# Lecture Notes: Substitutions in a Minibinder Against a PilZ Domain-Containing Protein

The target is a PilZ domain-containing protein from a bacterium.

Target sequence: MGKKYEGPNRRKAPRIIKPIPVRYMLPLDFSGGTWEASTYDVGGGGLRIRRKDPVKEGTIAALEIALPTEVGEVDKVKTIAQVVWCHKVGEEADYSVGLKFVFPDDLALRKINRYVEKETERLKKEVNPG

Starting binder, the first current lead: MKKNLDLMTIEELKDEIEFLKDLKKIGKRAAKKYKKDNSKEQKKLIKKIFEFIEEMLEILKKELEKREEKEGGEEEEEEE

Computed backbone of the complex, before any changes:
């Protein structure tokens, strides 16, 4: 009778499907270089990106997320994440990577959650204008 | 895409070092916050995170030092 449910939890960390710029660092080659990508989705628990090379599950990444604000500026959020899955999504070098935030600071989490909440409300208005 | 270490400017190197220093502060706060609930798995993860940050910082600081040493030698303003 233990908890065996592992299905999606829609209430814990809602997500939006939106391309948001992300810069990130990986430890793979110790070159010190940075990568750039756009998210597929983002929420309070993590995000997905696309990239041309695979990355091993468990890999630690440093992220900088450029969240759009209402006035056309960006609010940059810095956090640490861990790769939880990596799947090839096309015939060419094209991978979808799931990253979970690990030990996010409270301010970073509030900024991400607030952005997601505002974007969700905007989408509701577009679907139900009346 | 990836921007390799060789292609980064001094300003970009400094920016990336500051970025990692900020993350190090966040990691230290997280380690203190979760001190009472440190499972074996969390301790391993925290250690892995700090190792990553320190390794990346070492690489970036060495490259920055190397470039400033070359510029300092040519400019001669910092040797005194």
């Amino acid at each position: 009778m233990g908890k065996k449910y592992e299905g999606p939890n829609r209430r814990k960390a809602p997500r939006i499907i939106k391309p948001i710029p992300v810069r990130y660092m990986l430890p793979l080659d110790f070159s010190g270089g940075t990568w750039e990508a756009s998210t597929y989705d983002v929420g309070g628990g993590g995000l997905r990106i696309r990239r041309k090379d695979p990355v091993k599950e468990g890999t630690i990444a440093a992220l900088e997320i450029a969240l759009p604000t209402e006035v056309g500026e960006v609010d940059k959020v810095k956090t640490i994440a861990q790769v939880v899955w990596c799947h090839k999504v096309g015939e060419e070098a094209d991978y979808s990577v799931g990253l979970k935030f690990v030990f996010p600071d409270d301010l970073a989490l509030r900024k991400i959650n607030r952005y997601v909440e505002k974007e969700t409300e905007r989408l509701k208005k577009e679907v139900n204008p009346g | 895409m990836k921007k390799n270490l060789d292609l980064m400017t001094i300003e970009e190197l400094k920016d990336e070092i500051e970025f990692l220093k900020d993350l190090k502060k966040i990691g230290k706060r997280a380690a203190k916050k979760y001190k009472k609930d440190n499972s074996k798995e969390q301790k391993k993860l925290i250690k892995k995170i700090f190792e990553f940050i320190e390794e990346m910082l070492e690489i970036l600081k060495k490259e920055l030092e190397k470039r400033e040493e070359k510029e300092g030698g040519e400019e001669e303003e910092e040797e005194e």

Every structure and every verdict on binding below was computed; none was measured in a laboratory.

## Trial 1: positions 2, 23 and 52

Entry Lys2 to Leu, Leu23 to Tyr and Phe52 to Leu — effect: predicted unfavorable for binding. The starting design remained the current lead. In strand 1, Lys2 had hydrogen-bonded to the target's Ser31 and packed on its Trp35; Leu2 made only slight contact nearby. In helix 1, Tyr23 kept Leu23's neighbors and added hydrogen bonds to the target backbone at Leu63 and Glu64. In helix 2, Phe52 had covered Leu26, Pro27, Ile60, Ala61 and Ala62, whereas Leu52 met Leu28 and Phe30. The binder also shifted in its pose, so the loss cannot be pinned on one substitution. A plausible contributor is that leucine is smaller than phenylalanine and lacks its ring.

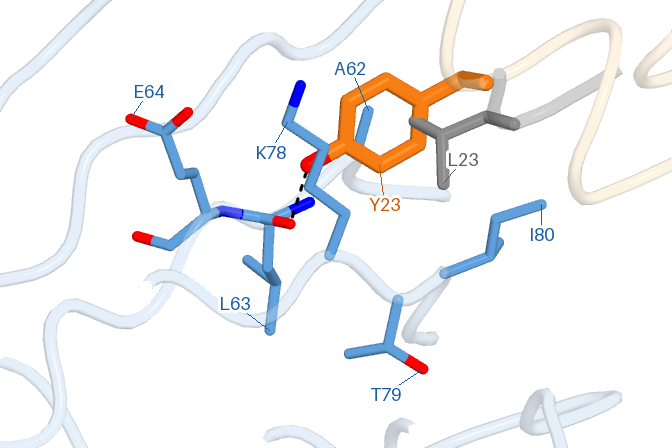
Close-up of Leu23 to Tyr, with the old side chain in gray, the new one in orange and the target's Ala62, Leu63, Glu64, Lys78, Thr79 and Ile80 in blue. Throughout, dashed lines are the polar contacts of just the one model drawn; only those that persist from model to model count as bonds in the text.

## Trial 2: positions 2 and 60

Here's the takeaway for Lys2 to Asn with Leu60 to Ala: binding is predicted to hold roughly steady. Neither substitution was carried forward. Asn2 still packed on the target's Trp35 but lost the hydrogen bond to Ser31. Near the end of helix 2, Leu60 had only grazed the target's Met25, and Ala60 made no lasting contact. Probably little was lost at position 60 because there was little contact to lose.

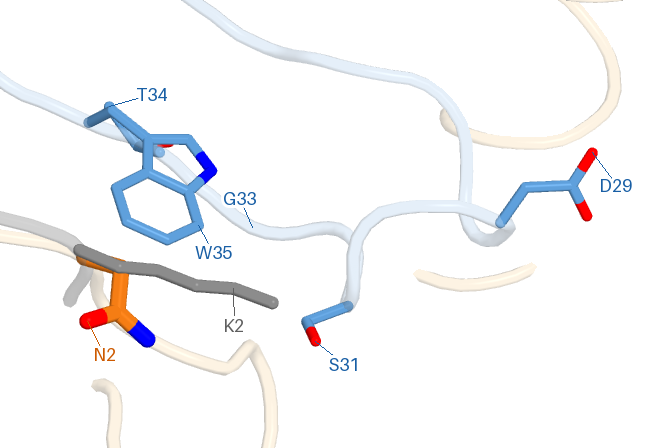
Close-up of Lys2 to Asn, with the target's Asp29, Ser31, Gly33, Thr34 and Trp35.

## Trial 3: positions 3 and 46

On this prediction, Lys3 to Ile together with Ile46 to Leu would make binding no different, near enough. The current lead was kept. Residue 3 lies in strand 1, and its backbone hydrogen-bonded to the target backbone at Thr34 before and after the change. In helix 2, Leu46 packed on the target's Phe103 just as Ile46 had. The likely reason for the tie is that a backbone bond does not depend directly on the side chain, while leucine and isoleucine are both nonpolar and equal in size.

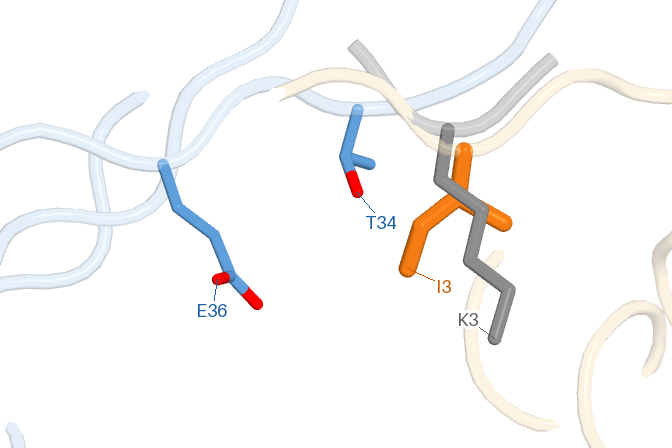
Close-up of Lys3 to Ile, with the target's Thr34 and Glu36.

## Trial 4: positions 16 and 19

Entry Glu16 to Asp and Phe19 to Leu — effect: predicted favorable for binding. This mutant became the current lead, carrying both substitutions forward. Both positions are in helix 1. Asp16 kept the salt bridge to the target's Arg23 and the packing on Met25, and it gained a hydrogen bond to Thr34. Leu19 still packed on Met25, Glu64 and Lys78 but gave up Phe19's contacts with Ala62 and Leu63. The retained negative charge opposite Arg23 probably helped preserve this region, though the trial does not separate the two substitutions.

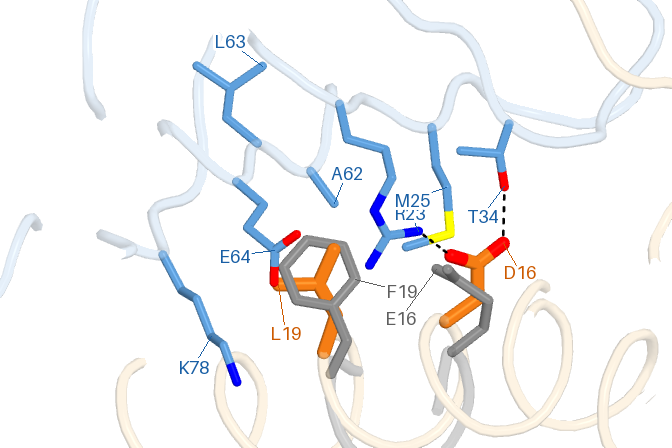
Close-up of Phe19 to Leu and Glu16 to Asp, with the target's Arg23, Met25, Thr34, Ala62, Leu63, Glu64 and Lys78.

## Trial 5: positions 16, 29 and 52

Here's the takeaway for Asp16 to Lys, Arg29 to Glu and Phe52 to Asn: binding is predicted to deteriorate greatly. The current lead was unchanged. Lys16 lost the salt bridge to the target's Arg23 and instead hydrogen-bonded to backbone at Leu26, Asp29 and Ser31. Arg29, also in helix 1, had hardly met Asp105, and Glu29 had no lasting contact. Asn52 touched Leu28 in place of Phe52's broad nonpolar surroundings. The pose moved, and strand 1 lost contacts at Met1 and Lys2. One likely factor is like charge, with a lysine now placed near Arg23.

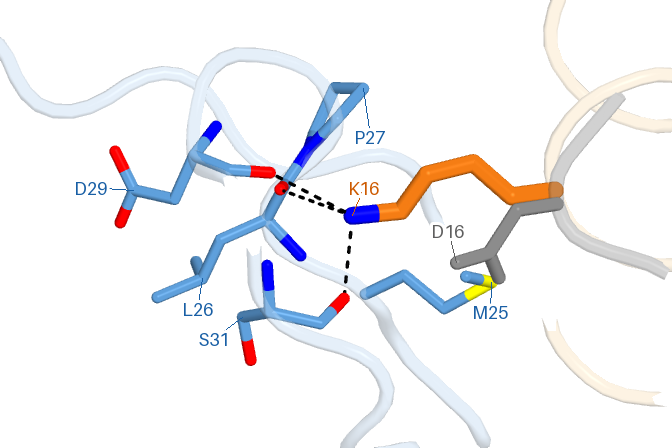
Close-up of Asp16 to Lys, with the old binder laid onto the new pose and the target's Met25, Leu26, Pro27, Asp29 and Ser31.

## Trial 6: positions 20, 33 and 60

On this prediction, Leu20 to Glu, Lys33 to Asn and Leu60 to Arg would make binding weaker. None of the three was adopted. In helix 1, Glu20 still packed on the target's Met25, as Leu20 had. Lys33 had only brushed Asp106, and Asn33 lost even that. Arg60 gained packing on Met25 and hydrogen bonds to the backbone of Gly32 and Gly33. The added contacts therefore did not bring a predicted gain. A possible reason is the charged glutamate set against nonpolar Met25, but the trial cannot isolate it.

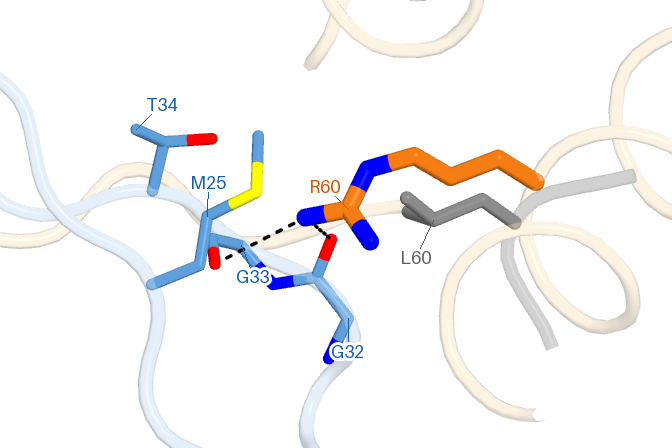
Close-up of Leu60 to Arg, with the target's Met25, Gly32, Gly33 and Thr34.

## Trial 7: positions 3, 23 and 52

Entry Lys3 to Arg, Leu23 to Val and Phe52 to Gln — effect: predicted strongly unfavorable for binding. The current lead stood. Arg3 lost the backbone hydrogen bond to the target's Thr34, and the neighboring one from Met1 to Glu36 went too. Val23 kept Ala62 and Ile80 but lost Lys78 and Thr79. Gln52 contacted Leu28 rather than the nonpolar group around Ile60. The likely problem at positions 23 and 52 is a shorter side chain in one case and a polar one in the other, although the strand losses could matter as much.

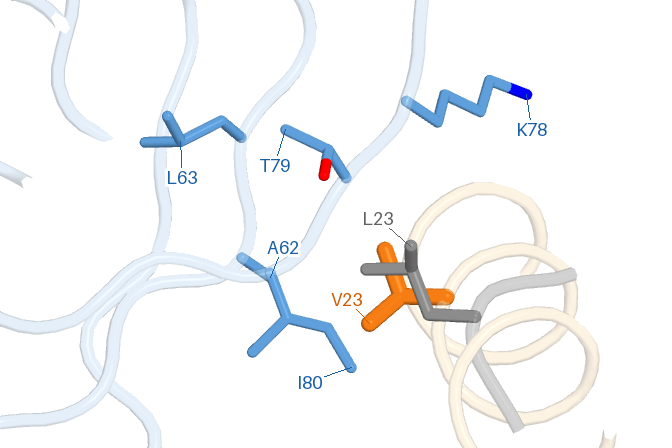
Close-up of Leu23 to Val, with the target's Ala62, Leu63, Lys78, Thr79 and Ile80.

## Trial 8: positions 1 and 30

Here's the takeaway for Met1 to Phe with Ala30 to Met: binding is predicted to stay about level. The current lead was retained without them. Phe1 kept the backbone hydrogen bond to the target's Glu36. In helix 1, Met30 still packed on Phe103 and also reached Asp105, while Lys2 lost its hydrogen bond to Ser31. The larger methionine probably explains the extra reach, but it brought no clear predicted benefit.

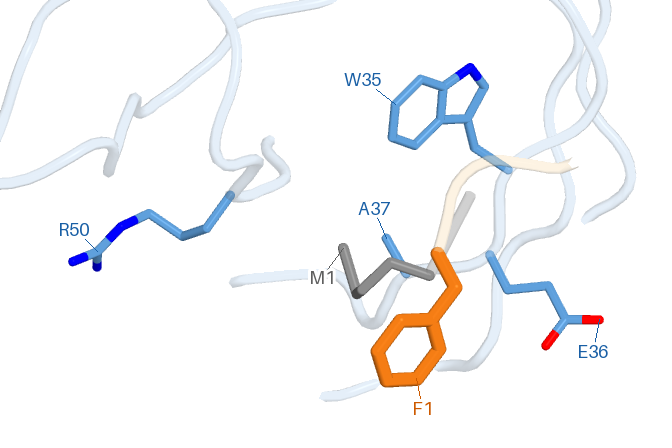
Close-up of Met1 to Phe, with the target's Trp35, Glu36, Ala37 and Arg50.

## Trial 9: positions 26, 52 and 60

On this prediction, Ile26 to Lys, Phe52 to His and Leu60 to Phe would make binding much weaker. The current lead did not change. In helix 1, Lys26 still packed on the target's Asp105. His52 kept Pro27 and Ile60 but lost Met25, Leu26, Ala61 and Ala62. Phe60 packed on Met25 and Gly33, more than Leu60 had managed. Elsewhere, Asp22 lost its salt bridge to Lys78. Histidine is more polar than phenylalanine, which may suit this nonpolar patch poorly; the share due to each substitution is unknown.

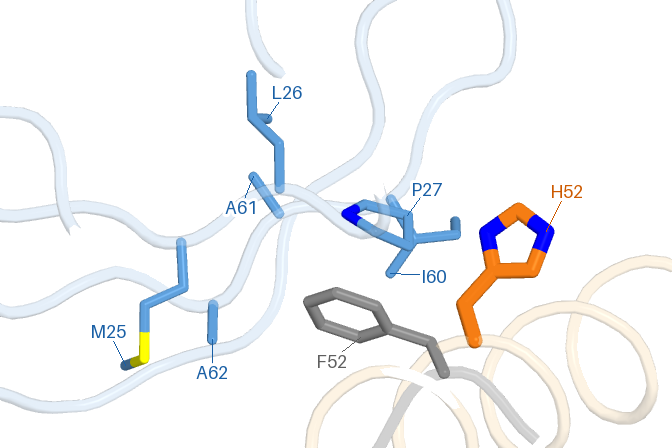
Close-up of Phe52 to His, with the target's Met25, Leu26, Pro27, Ile60, Ala61 and Ala62.

## Trial 10: positions 16, 29 and 59

Entry Asp16 to Leu, Arg29 to Gln and Ile59 to Val — effect: predicted roughly neutral for binding. The substitutions were not kept. Leu16 packed on the target's Met25 and Thr34 but could not form a salt bridge with Arg23. The binder's Asp15 formed one instead, which may account for the tie. Gln29 had no lasting contact, and Val59 in helix 2 packed on Leu28 as Ile59 had.

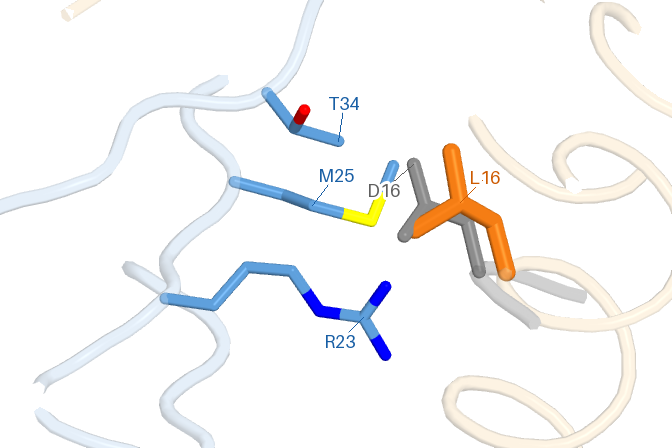
Close-up of Asp16 to Leu, with the target's Arg23, Met25 and Thr34.

## Trial 11: positions 19, 20 and 23

Here's the takeaway for Leu19 to Val, Leu20 to Thr and Leu23 to Asp: binding is predicted to deteriorate sharply. The current lead held its place. Before the change, these helix 1 leucines covered the target's Met25, Ala62, Lys78, Thr79 and Ile80, with Leu19 also reaching Glu64. The mutant's placement was too uncertain to assign new contacts. Replacing nonpolar leucine with charged aspartate at position 23 is a likely source of trouble, but three neighboring changes came together.

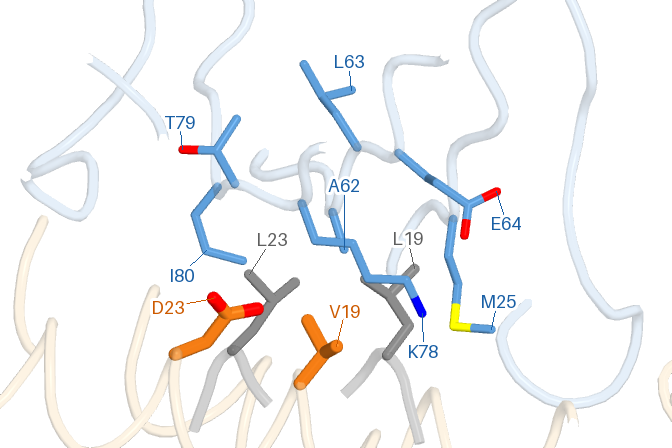
Close-up of Leu23 to Asp and Leu19 to Val, with the target's Met25, Ala62, Leu63, Glu64, Lys78, Thr79 and Ile80.

## Trial 12: positions 16, 29 and 48

On this prediction, Asp16 to Asn, Arg29 to Asn and Lys48 to Arg would make binding stronger. The mutant became the current lead, and all three substitutions were carried forward. Asn16 replaced the salt bridge with a hydrogen bond to the target's Arg23 and still packed on Met25. Asn29 made no lasting contact. In helix 2, Arg48 kept Lys48's hydrogen bond to the backbone of Gly58 and its packing on Ile60. Met8 and Ile59 gained packing, while Lys2 lost its bond to Ser31. Arginine's retained positive charge may explain the preserved contacts at position 48, but not which change helped.

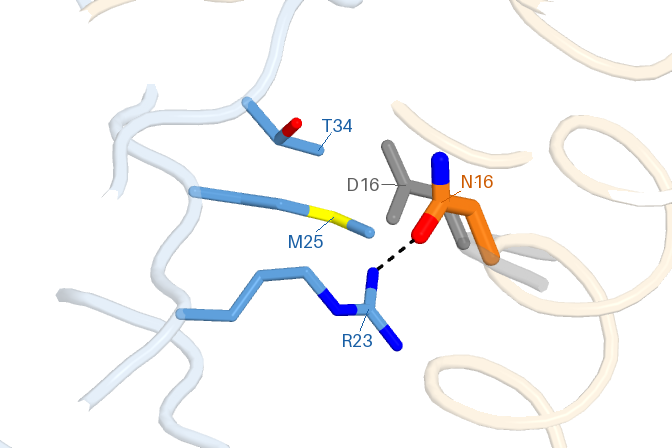
Close-up of Asp16 to Asn, with the target's Arg23, Met25 and Thr34.

## Trial 13: positions 1 and 52

Entry Met1 to Gln and Phe52 to Trp — effect: predicted unfavorable for binding. The current lead stayed in place. Gln1 preserved the backbone hydrogen bond to the target's Glu36. Trp52 kept Pro27, Ile60, Ala61 and Ala62 but lost Met25 and Leu26. Lys2 lost a salt bridge to Asp29, and Leu5, in the loop after strand 1, left Ser31. Tryptophan's greater bulk may have disturbed the fit, although Gln1 changed alongside it.

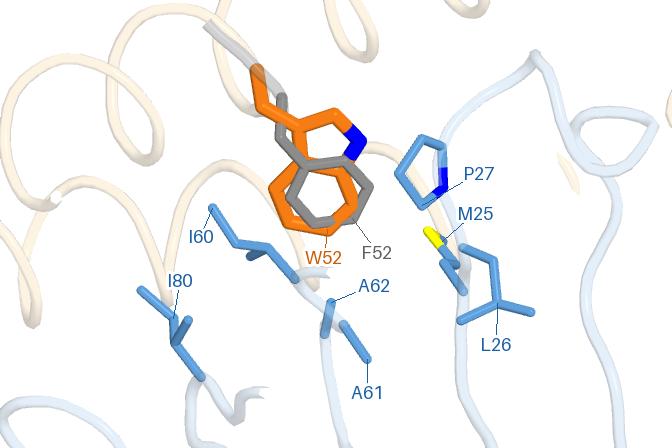
Close-up of Phe52 to Trp, with the target's Met25, Leu26, Pro27, Ile60, Ala61, Ala62 and Ile80.

## Trial 14: positions 1, 16 and 23

Here's the takeaway for Met1 to Ile, Asn16 to Ser and Leu23 to Ala: binding is predicted to fall steeply. The current lead was kept. Asn16 had hydrogen-bonded to the target's Arg23, and Leu23 had packed on Ala62, Lys78, Thr79 and Ile80. No trustworthy arrangement emerged for the mutant, so its contacts cannot be read. Alanine's small side chain probably covers less of the surface that Leu23 had filled.

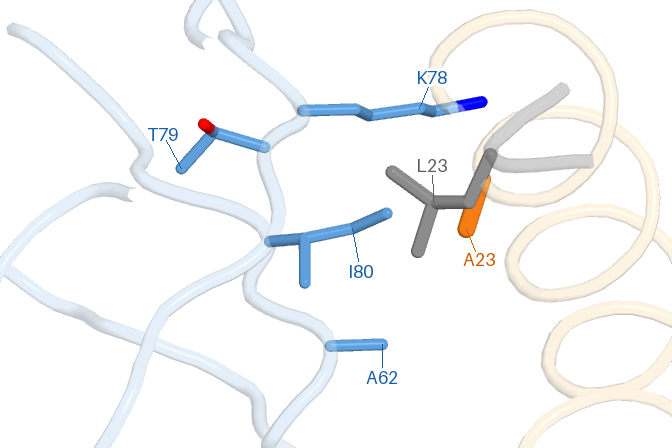
Close-up of Leu23 to Ala, with the target's Ala62, Lys78, Thr79 and Ile80.

## Trial 15: positions 23 and 52

On this prediction, Leu23 to Ile and Phe52 to Trp would make binding weaker. Neither entered the current lead. Both new side chains touched the same target residues as the old ones, so local contacts do not explain the result. Strand 1, however, lost the backbone hydrogen bonds from Met1 and Lys3, along with Lys2's packing on Trp35. Trp52's extra bulk may have contributed to that disturbance.

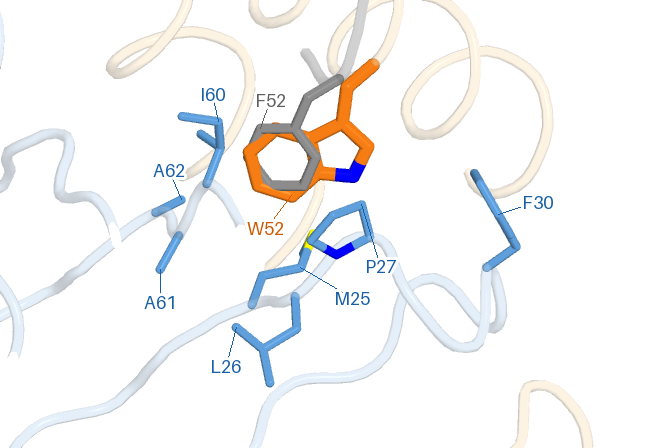
Close-up of Phe52 to Trp, with the target's Met25, Leu26, Pro27, Phe30, Ile60, Ala61 and Ala62.

## Trial 16: positions 5, 23 and 34

Entry Leu5 to Asp, Leu23 to Ala and Tyr34 to Leu — effect: predicted highly unfavorable for binding. The current lead was untouched. Leu5 had packed on the target's Ser31, Leu23 on the surface around Ala62 and Ile80, and Tyr34, in helix 1, on Phe103. The model could not place the mutant reliably. Lost side-chain size at position 23 and the lost aromatic ring at position 34 are both plausible causes.

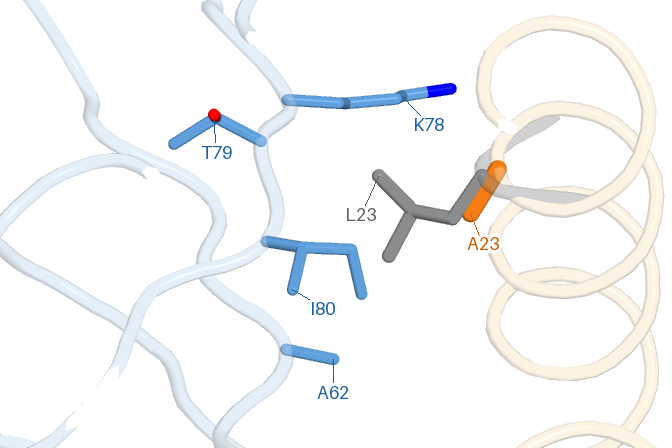
Close-up of Leu23 to Ala, with the mutant laid onto the earlier design's pose and the target's Ala62, Lys78, Thr79 and Ile80.

## Trial 17: positions 33 and 34

Here's the takeaway for Lys33 to Ile with Tyr34 to Phe: binding is predicted to deteriorate. The current lead was retained. Residue 33 had no lasting contact before or after. Phe34 packed on the target's Pro104 instead of Phe103. Farther away, Lys2 lost its salt bridge to Asp29, Leu5 left Ser31 and Leu45 left Ile60. Phenylalanine keeps the ring but lacks tyrosine's hydroxyl; the contacts do not show why that should matter.

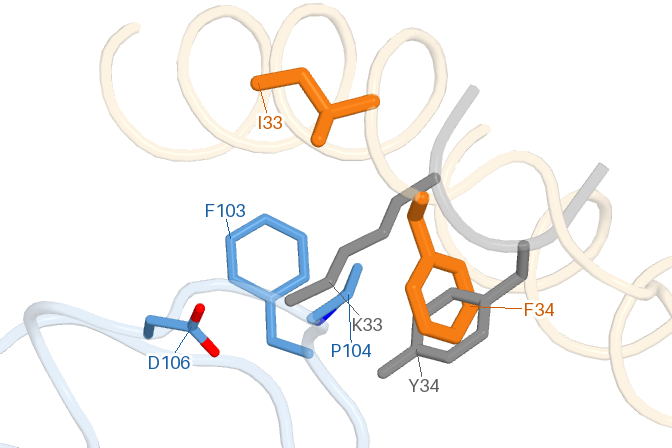
Close-up of Tyr34 to Phe and Lys33 to Ile, with the target's Phe103, Pro104 and Asp106.

## Trial 18: positions 2, 5 and 59

On this prediction, Lys2 to Asp, Leu5 to Asn and Ile59 to Leu would make binding weaker. The current lead remained. Lys2 had formed a salt bridge with the target's Asp29 and packed on Trp35, Leu5 had packed on Ser31, and Ile59 on Phe30. None of the replacements held a lasting contact, and the backbone hydrogen bonds from Met1 and Lys3 disappeared. Reversing the charge near Asp29 is a likely contributor.

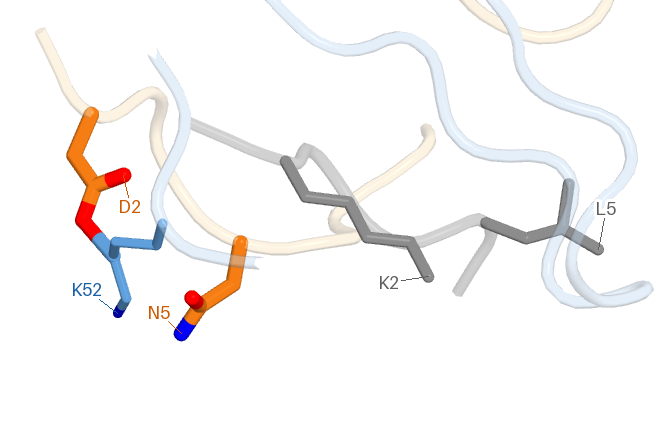
Close-up of Lys2 to Asp and Leu5 to Asn, with the old binder laid onto the new pose and the target's Lys52.

## Trial 19: positions 52 and 60

Entry Phe52 to Trp and Leu60 to Ala — effect: predicted very unfavorable for binding. The current lead was not replaced. Trp52 touched the same target residues as Phe52. Ala60 lost Leu60's packing on Gly32, probably because its side chain is smaller, and Leu45 lost Val102. These modest contact changes do not explain so large a predicted drop.

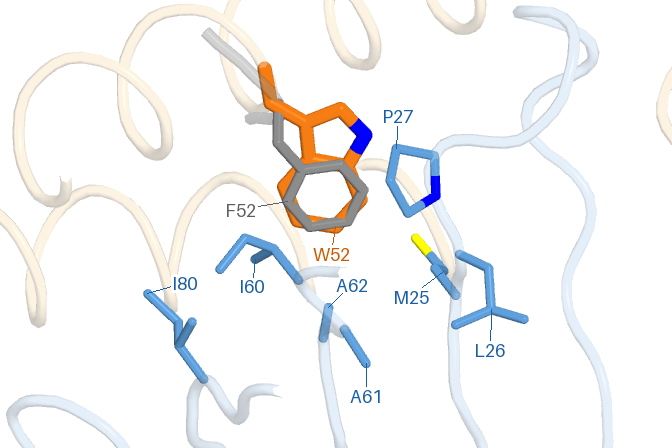
Close-up of Phe52 to Trp, with the target's Met25, Leu26, Pro27, Ile60, Ala61, Ala62 and Ile80.

## The final design

The mutant from Trial 12 finished as the overall best, with predicted binding far better than the start. It carries Glu16 to Asn, Phe19 to Leu, Arg29 to Asn and Lys48 to Arg.

Final sequence: MKKNLDLMTIEELKDNIELLKDLKKIGKNAAKKYKKDNSKEQKKLIKRIFEFIEEMLEILKKELEKREEKEGGEEEEEEE

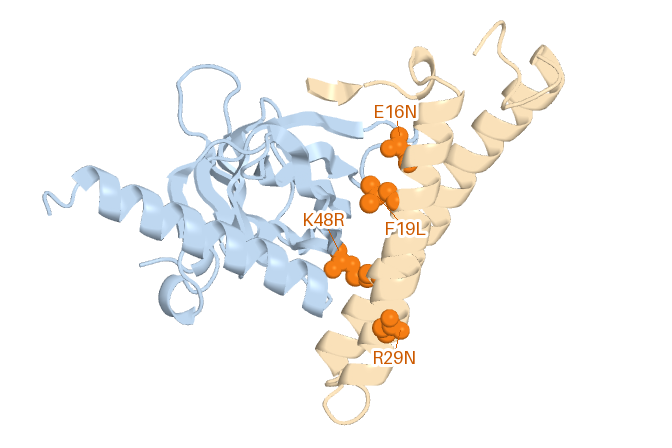
The whole final complex, with the target in pale blue, the binder in pale orange and the side chains that differ from the start as orange spheres.

## What this target wants from a binder

The predictions favor a nonpolar core. Phe52 sits against the target's Met25, Leu26, Pro27, Ile60, Ala61 and Ala62, and every mutant that replaced it was predicted worse, whether with a smaller, polar or bulkier side chain. Leu23 shows the same pattern against Ala62, Lys78, Thr79 and Ile80. Neither position was tested alone, so these are strong suggestions rather than isolated effects. Leucine is also favored at positions 19 and 20, facing Met25, Glu64 and Lys78.

Near Arg23, position 16 did well with aspartate or asparagine. Leucine was tolerated in one combination, while lysine appeared in a much weaker one and is best avoided. At position 48, either lysine or arginine can reach the backbone of Gly58. At position 34, tyrosine is the safest choice beside Phe103.

In strand 1, the backbone hydrogen bonds to Thr34 and Glu36 deserve protection: mutants that lost them were predicted worse, though always with other changes present. Side chains there have some freedom, since Phe1 and Ile3 were tolerated. Lysine at position 2 suits Asp29; asparagine passed in the starting design, but aspartate is a poor bet. Finally, new contacts alone are no guarantee, as Arg60 and Phe60 showed in mutants predicted to bind less well.